Scientist: The target is a putative sensory transduction regulator from Paracoccus homiensis, or possibly one domain of it, and the starting design is a 92-residue minibinder.

Target: MRSIVASLCLASLTAFGAAAQVPGDADVIEILMQERGFAVQRSIDQFGDPQIRSQIDGTRFSIYFYECAPGPCGSIQFVALFDGQPPPDPRRLNSWNRDFRFAKTYADRSGDVVVEMDVSLTDDGIGRNNFYDILDRWRVTLAEFRRYHNR

Starting design: QEESRAERRKRYYREYFREFREFLRSLRASGFDEVDEEFGKEVEKNLEAIDAFEENLDSLDEDEFDYSDFLNFYRKMDYYFRKYYEKYREER

Predicted structure:
């Protein structure tokens, strides 16, 4: 009887090792974001896809989920908005896009400045530490953007 | 006298949705949906989604409006529509 209990525990440990990936699943992403100290507010968009609202260092942002039917979503997009007053110099936005990696920025037709970063989660998803690194890159990107554009 | 930031955004979005609604209606009038039933259903779904978004837009306060939600809605509408249209063209 003691040997059976030991074998069950060992089998449980081996099974967990095979499932350590982050898919485009809002339930999984919510847990991981909360583990990293992000406040998470869930909602559903007009197409029935998940949305996440969050905040870091006083900057609000959203995560939008794409290609969600059927099963896990194929990608996510981080989006932060900044007030476009005063209007940004397009040359400085272009210089940001040239000089900084991972995210892109632009001024929209409504006058806001957008910073966004896409992450592919197709098939196997990504590693857990890879996702934590993405969160850290996003945090740094927002801080650099605010500093560079006096936001 | 001065239009608020939220009012300016709402006016811009209504103008944009008017143009896109006219485009979708022109596709229907061309008979494109008679060739592909799924495409026709997608056109109707997008027209309904525009109406629902505009109805919600009218009820929002300045502090409740988030432009990123408009971007998400627009891109999904455009992305899913383009994917259907490209698939349809390839099958001809």

How does it sit?

Colleague: Every structure and outcome here is a computational prediction, with no assay behind it. The binder lays helix 3 across the target's strands. Its Ser68 rests on target Tyr64, Val79 and Leu81, its Arg75 pairs with target Glu116, and its Lys76 with target Asp45 and Asp49. Helix 1 reaches the target's Asp83, Arg109, Ser110 and Asp112, while helix 2 touches the loop carrying Gln46 and Phe47.

Scientist: Each trial builds on the best design so far, the incumbent. What does S68E do?

Colleague: Predicted binding is improved, and Glu68 is carried forward. The serine hydrogen-bonded to target Tyr64. Glutamate keeps a backbone bond there and still touches target Leu81, but also forms a salt bridge with target Arg53 and a hydrogen bond to Ser62. A longer, acidic side chain plausibly suits this basic, polar patch.

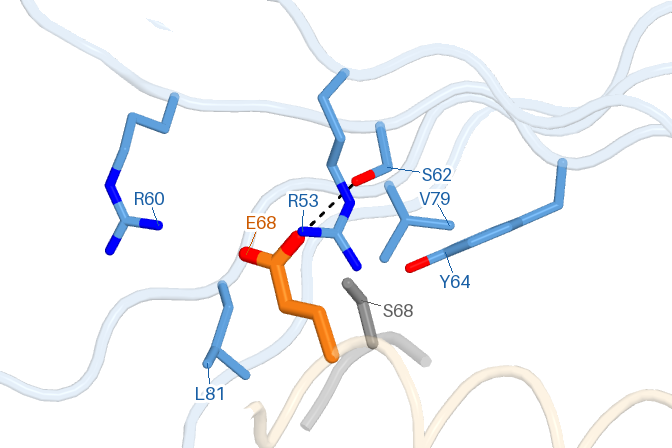
S68E beside target Arg53, Ser62 and Tyr64, with the old side chain gray, the new one orange and target residues blue. Each close-up shows one of several predicted models, with close polar atoms joined by dashes; the text follows the consensus of the predictions, so the two can differ.

Scientist: What about E19D, D69H and K76Y together?

Colleague: They are predicted to destabilize the complex greatly. Binder Glu19 paired with target Arg109, Asp69 with target Arg53, and Lys76 with target Asp45 and Asp49. The variant has no reliable placement, so its contacts are unknown. Disturbing those charge pairs could explain it, but no edit can be singled out.

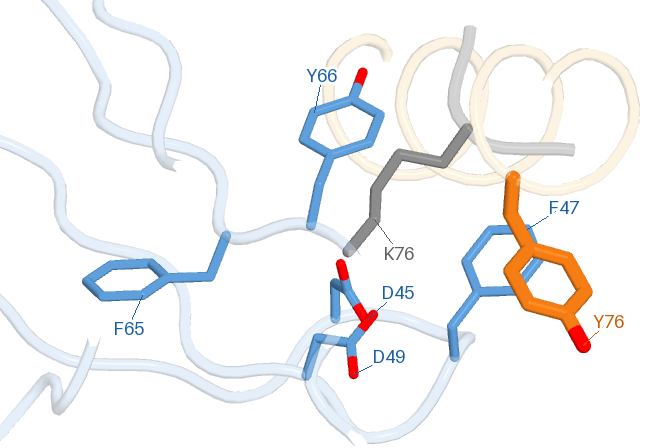
K76Y laid onto the earlier pose, near target Asp45, Phe47 and Asp49.

Scientist: And E64L, F65D and L71H?

Colleague: This is expected to be a stronger binder, and it becomes the incumbent. Binder Glu64 and Phe65 had no consistent partners, and Leu71 only grazed target Asp108. Now Leu64 lies against the target's hydrophobic Leu81 and Phe82, Asp65 pairs with target Arg60, and the His71 ring meets target Tyr64, Leu81 and Val114. Each looks well matched, though their shares of the gain are unknown.

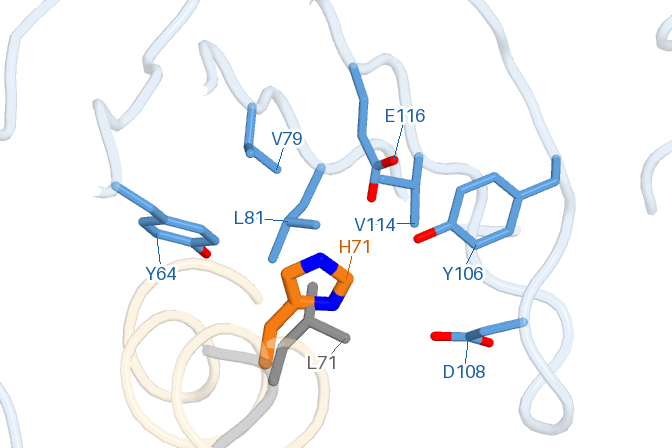
L71H among target Tyr64, Leu81, Asp108 and Val114.

Scientist: How do R5Y, F73L and R75L fare?

Colleague: Predicted binding is sharply reduced. Binder Tyr5 trades arginine's salt bridge with target Asp83 for hydrogen bonds around Gly84, Gly111 and Asp112. Leu73 keeps target Phe47 but lets go of Gln46. Leu75 settles on target Tyr64 and Val79, giving up arginine's bonds to Tyr106 and Glu116. The new contacts apparently cannot replace the old.

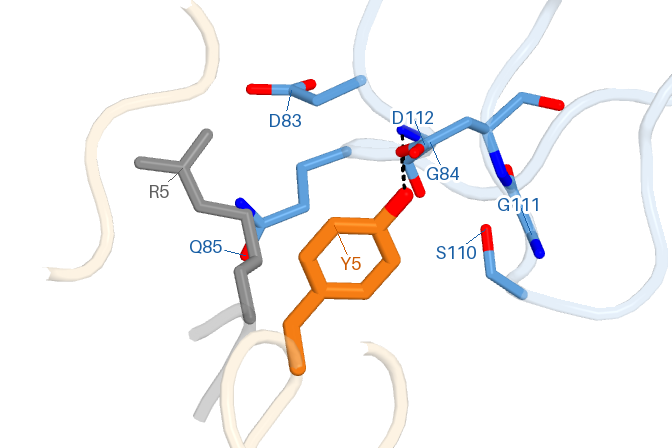
R5Y near target Asp83, Gly84, Gly111 and Asp112.

Scientist: Take R5E, R8F and E68P.

Colleague: They are expected to hurt badly. Binder Arg5 paired with target Asp83 and Arg8 touched target Ser110, whereas neither replacement holds a partner. Pro68 touches target Leu81 and keeps a backbone bond to Tyr64, but lacks glutamate's bond to Ser62. Proline may strain the helix, and Glu5 may be repelled by the target's aspartates.

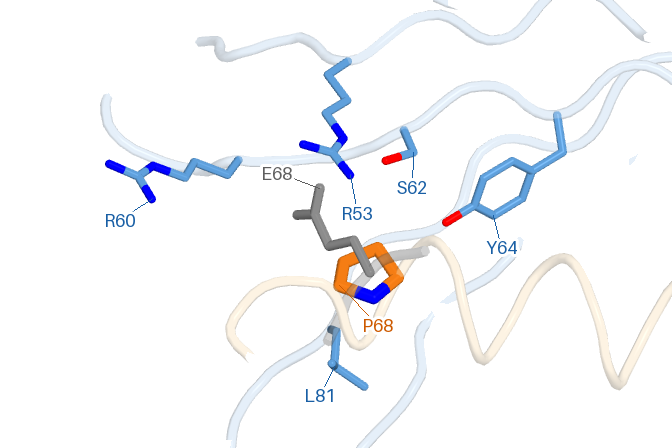
E68P beside target Arg53, Ser62, Tyr64 and Leu81.

Scientist: What happens with K76V and Y79V?

Colleague: The design is expected to be a much weaker binder. Besides its salt bridges, binder Lys76 lay along target Phe47 and Tyr66 and hydrogen-bonded to the backbone of Phe65. Binder Tyr79 rested on target Tyr66 and bonded to Glu67. Neither valine makes lasting contact, probably because valine is short and has no polar tip.

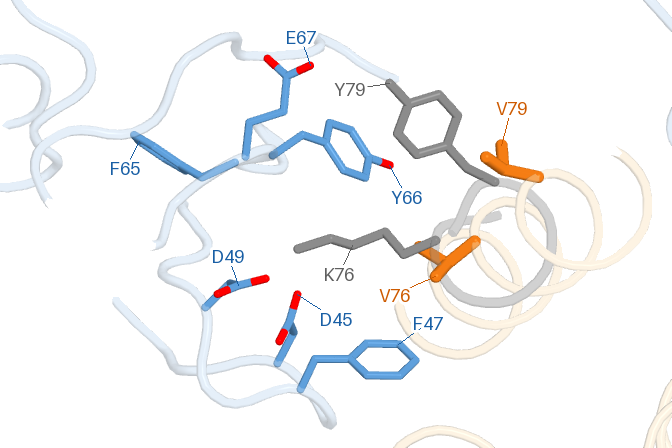
K76V and Y79V facing target Asp45, Asp49, Tyr66 and Glu67.

Scientist: And if the edits are E68G and K76E?

Colleague: The prediction is a severely destabilized complex. Binder Glu76 still lies along target Phe47 and Tyr66, but puts negative charge beside Asp45 and Asp49, where lysine was attracted. Binder Gly68 has no side chain to bond to target Ser62, and the pose shifts. Repulsion is a likely contributor, although glycine may also loosen the helix.

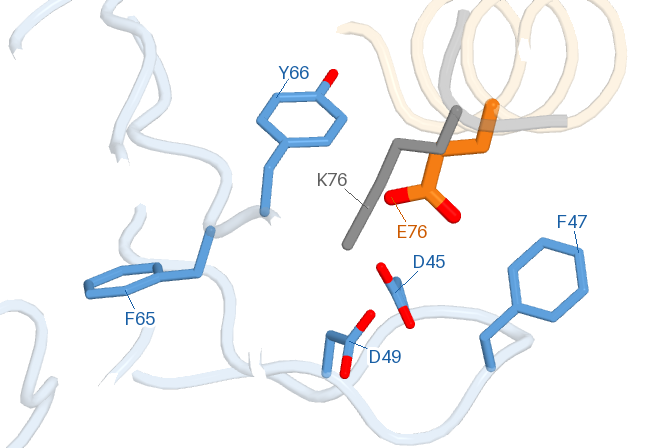
K76E near target Asp45, Phe47, Asp49 and Tyr66.

Scientist: How about D65V with N72T?

Colleague: Predicted binding is greatly reduced. Binder Val65 loses aspartate's salt bridge to target Arg60 and finds no substitute. Binder Thr72 still touches target Tyr64, but without asparagine's hydrogen bonds to Asp45 and Gln51. Both sites seem to need polar groups that reach their partners, and both new residues are also awkward in helices.

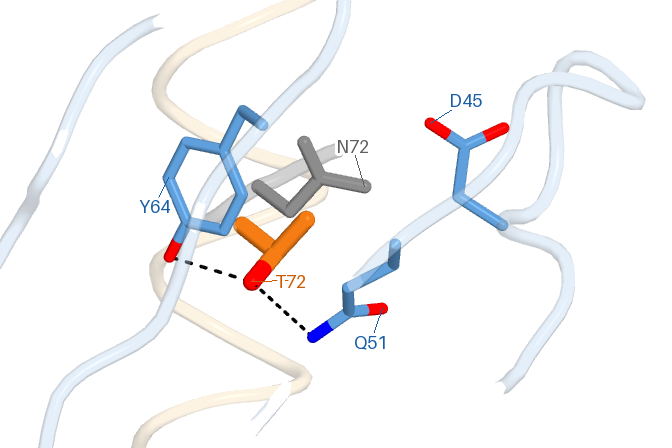
N72T beside target Asp45, Gln51 and Tyr64.

Scientist: What does E19L do alone?

Colleague: Predicted binding is essentially unchanged, so the incumbent stays. Binder Glu19 formed a salt bridge with target Arg109, while leucine has no regular partner. Binder Glu68 also drops its bond to target Ser62. I infer that the Arg109 pairing adds little, so a salt bridge need not be important just because it appears.

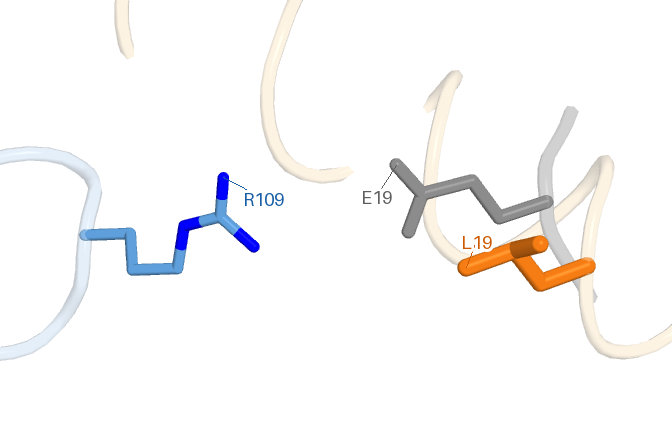
E19L near target Arg109.

Scientist: And Y79R by itself?

Colleague: That edit is expected to hurt. Binder Arg79 still touches target Tyr66, but tyrosine's hydrogen bond to target Glu67 disappears, and no salt bridge replaces it despite the opposite charges. Binder Tyr12 also leaves target Asp108. A rigid ring may hold its hydroxyl in place better than a flexible arginine holds its tip.

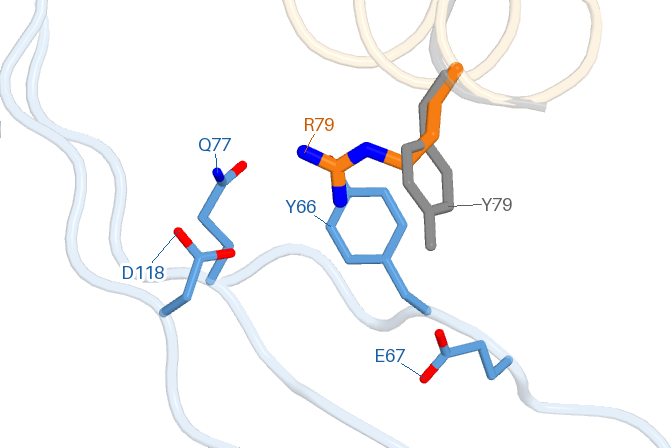
Y79R beside target Tyr66 and Glu67.

Scientist: What comes of L64V and K76L?

Colleague: They are predicted to destabilize the complex heavily, and the variant cannot be placed with confidence. Valine may be too short to reach target Leu81 and Phe82 as binder Leu64 did. Leucine at binder position 76 can mimic lysine's hydrocarbon stem but offers target Asp45 and Asp49 no charge. Either loss could matter.

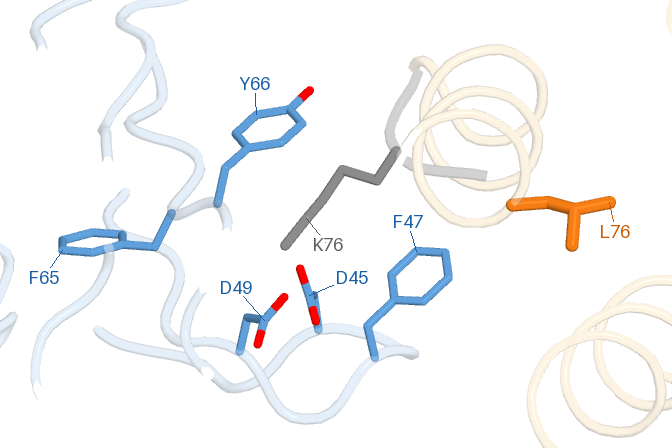
K76L laid onto the earlier pose, near target Asp45, Phe47, Asp49 and Tyr66.

Scientist: Consider R5Q, R9Y and Y79I.

Colleague: A far weaker binder is expected. Binder Gln5 hydrogen-bonds to target Asp83 in place of a salt bridge. Tyr9 touches target Ser110 and bonds to Asp112, but loses arginine's charge pairing with Asp83 and Asp112. Ile79 merely brushes target Tyr66 and loses the Glu67 bond. Helix 1 may now carry too little positive charge, though losing binder Tyr79 probably contributes.

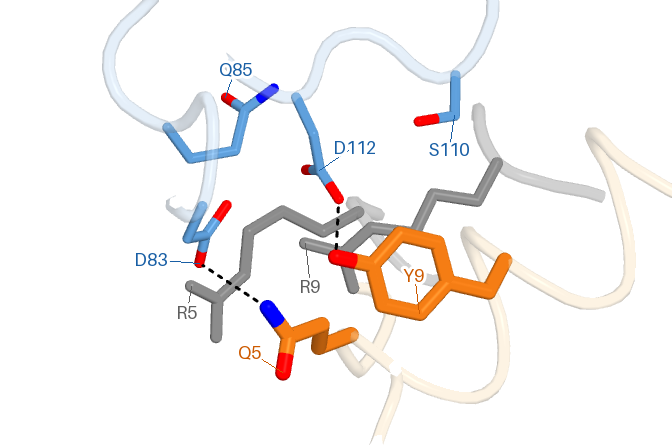
R9Y and R5Q near target Asp83, Gln85, Ser110 and Asp112.

Scientist: Where do Y12T, F73V and R75H lead?

Colleague: To reduced predicted binding. Binder Thr12 keeps target Arg109 and Ser110 but loses Asp108, and Val73 keeps target Gln46 but loses Phe47. His75 preserves the hydrogen bond to target Tyr106 without the salt bridge to Glu116. Each smaller side chain does only part of its predecessor's job, which may explain the decline.

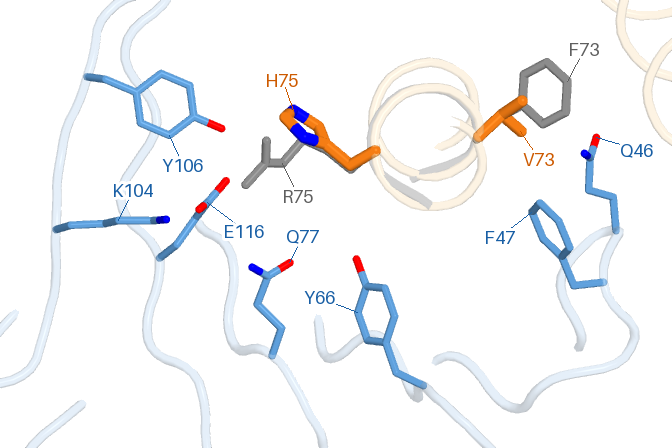
R75H and F73V near target Gln46, Phe47, Tyr106 and Glu116.

Scientist: What about H71W with K76Y?

Colleague: The pair is expected to hurt severely. With no trustworthy pose, I can only reason from the incumbent. Tryptophan may crowd the spot binder His71 occupies against target Tyr64, Leu81 and Val114. Tyrosine at binder position 76 removes the charge facing target Asp45 and Asp49, a loss shared by every replacement there so far.

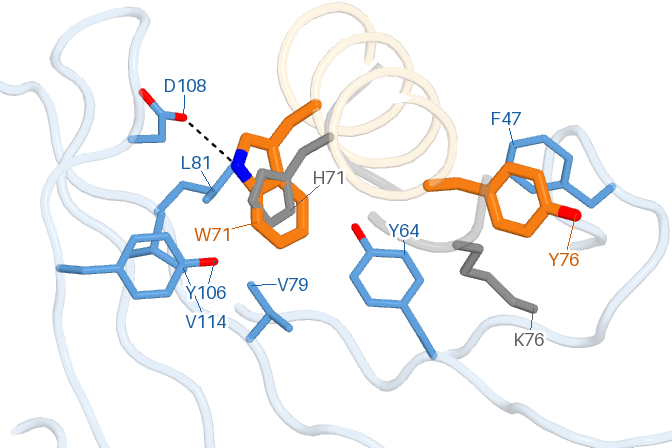
H71W and K76Y with target Phe47, Tyr64, Leu81 and Val114.

Scientist: How do A49E and D65L turn out?

Colleague: They are predicted to destabilize the complex. Binder Ala49 lightly touched target Gln46, and glutamate makes no stable contact. Binder Leu65 exchanges the salt bridge with target Arg60 for packing and a backbone hydrogen bond with Arg53. As with valine, a neutral side chain seems a poor substitute, though Glu49 may share responsibility.

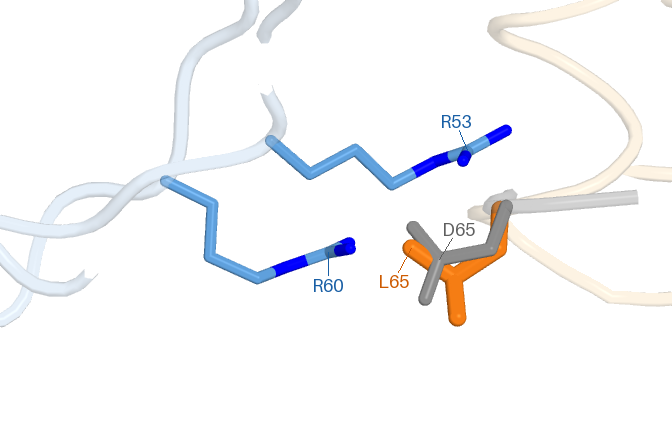
D65L near target Arg53 and Arg60, with the old binder laid onto the new pose.

Scientist: And R5Y, D65Q and N72W?

Colleague: This is expected to be a weaker binder. Its Tyr5 again swaps the salt bridge with target Asp83 for bonds to Gly84 and Asp112. Gln65 only skims target Arg53 and Arg60, losing aspartate's charge pair. Trp72 touches target Tyr64 but, like threonine, lacks the bonds to Asp45 and Gln51. Those polar losses plausibly outweigh the gains.

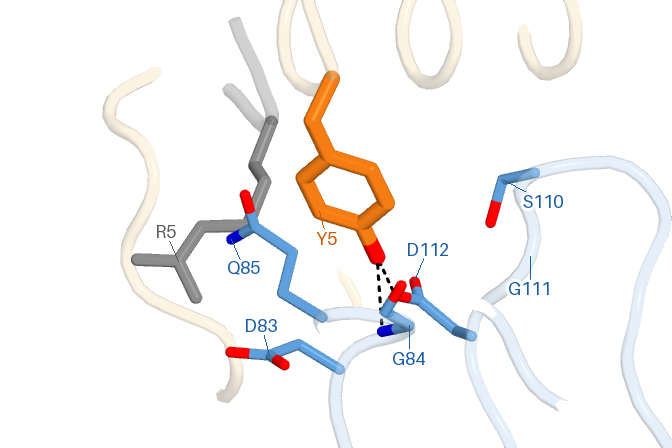
R5Y among target Asp83, Gly84, Gln85 and Asp112.

Scientist: What do R5Q and Y16Q do?

Colleague: They are predicted to stabilize the complex, and both are kept. Binder Gln5 gives up the salt bridge with target Asp83 but hydrogen-bonds to Gln85, Asp112 and the backbone of Ser110. Binder Gln16, like the tyrosine, hardly meets target Arg109. The new bonds may explain the gain, but neither edit is isolated. Unlike the earlier R5Q variant, this one retains binder Arg9 and Tyr79, so context seems to matter.

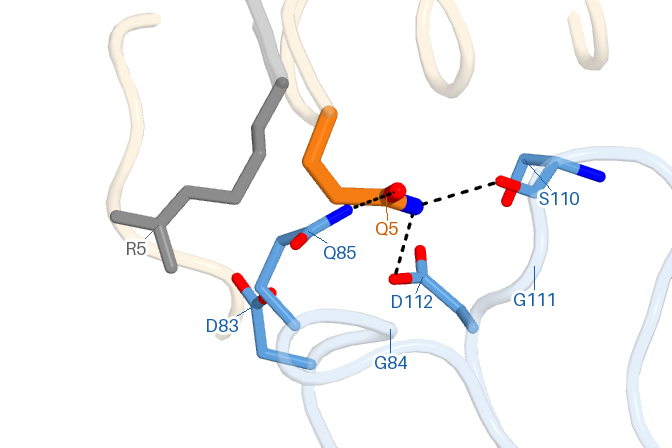
R5Q near target Asp83, Gln85, Ser110 and Asp112.

Scientist: Which design comes out best overall?

Colleague: That last one, carrying R5Q, Y16Q, E64L, F65D, S68E and L71H. Its predicted binding is greatly improved over the start, and its interface is modelled with confidence.

Final design: QEESQAERRKRYYREQFREFREFLRSLRASGFDEVDEEFGKEVEKNLEAIDAFEENLDSLDEDLDDYEDFHNFYRKMDYYFRKYYEKYREER

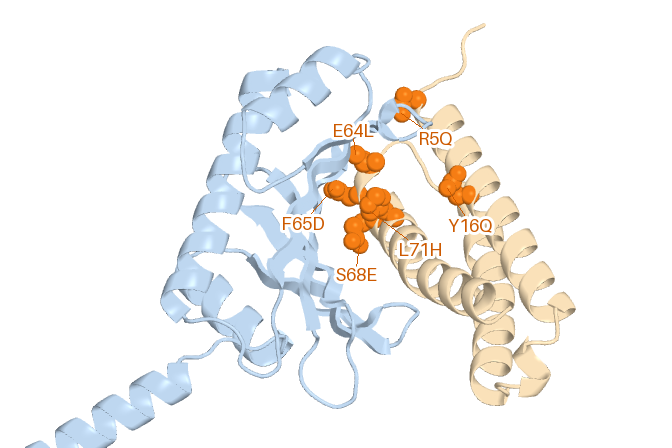
The final complex, with the target pale blue, the binder pale orange and side chains that differ from the start as orange spheres.

Scientist: So what does this target want from a binder?

Colleague: The predictions favor a helix 3 whose charges mirror the target's strands. Binder Asp65, Glu68 and Asp69 face target Arg60 and Arg53, while binder Arg75 and Lys76 meet target Glu116, Asp45 and Asp49. Between them, the amide of binder Asn72 bonds to target Asp45 and Gln51.

For packing, they favor binder Leu64 and His71 around target Leu81, Phe73 against target Phe47, and Tyr79 against target Tyr66 and Glu67. On helix 1, they favor Arg9 by the target's aspartates, Tyr12 along its loop, and a hydrogen-bonding glutamine at position 5. Binder Glu19 appears dispensable.

Only binder positions 19, 68 and 79 have single-edit evidence, so the rest is less certain. Still, the predictions argue against neutralizing Asp65, removing or reversing the charge of Lys76, putting proline or glycine at position 68, replacing Tyr79, or trading the polar contacts of Asn72 and Arg75 for hydrophobic packing.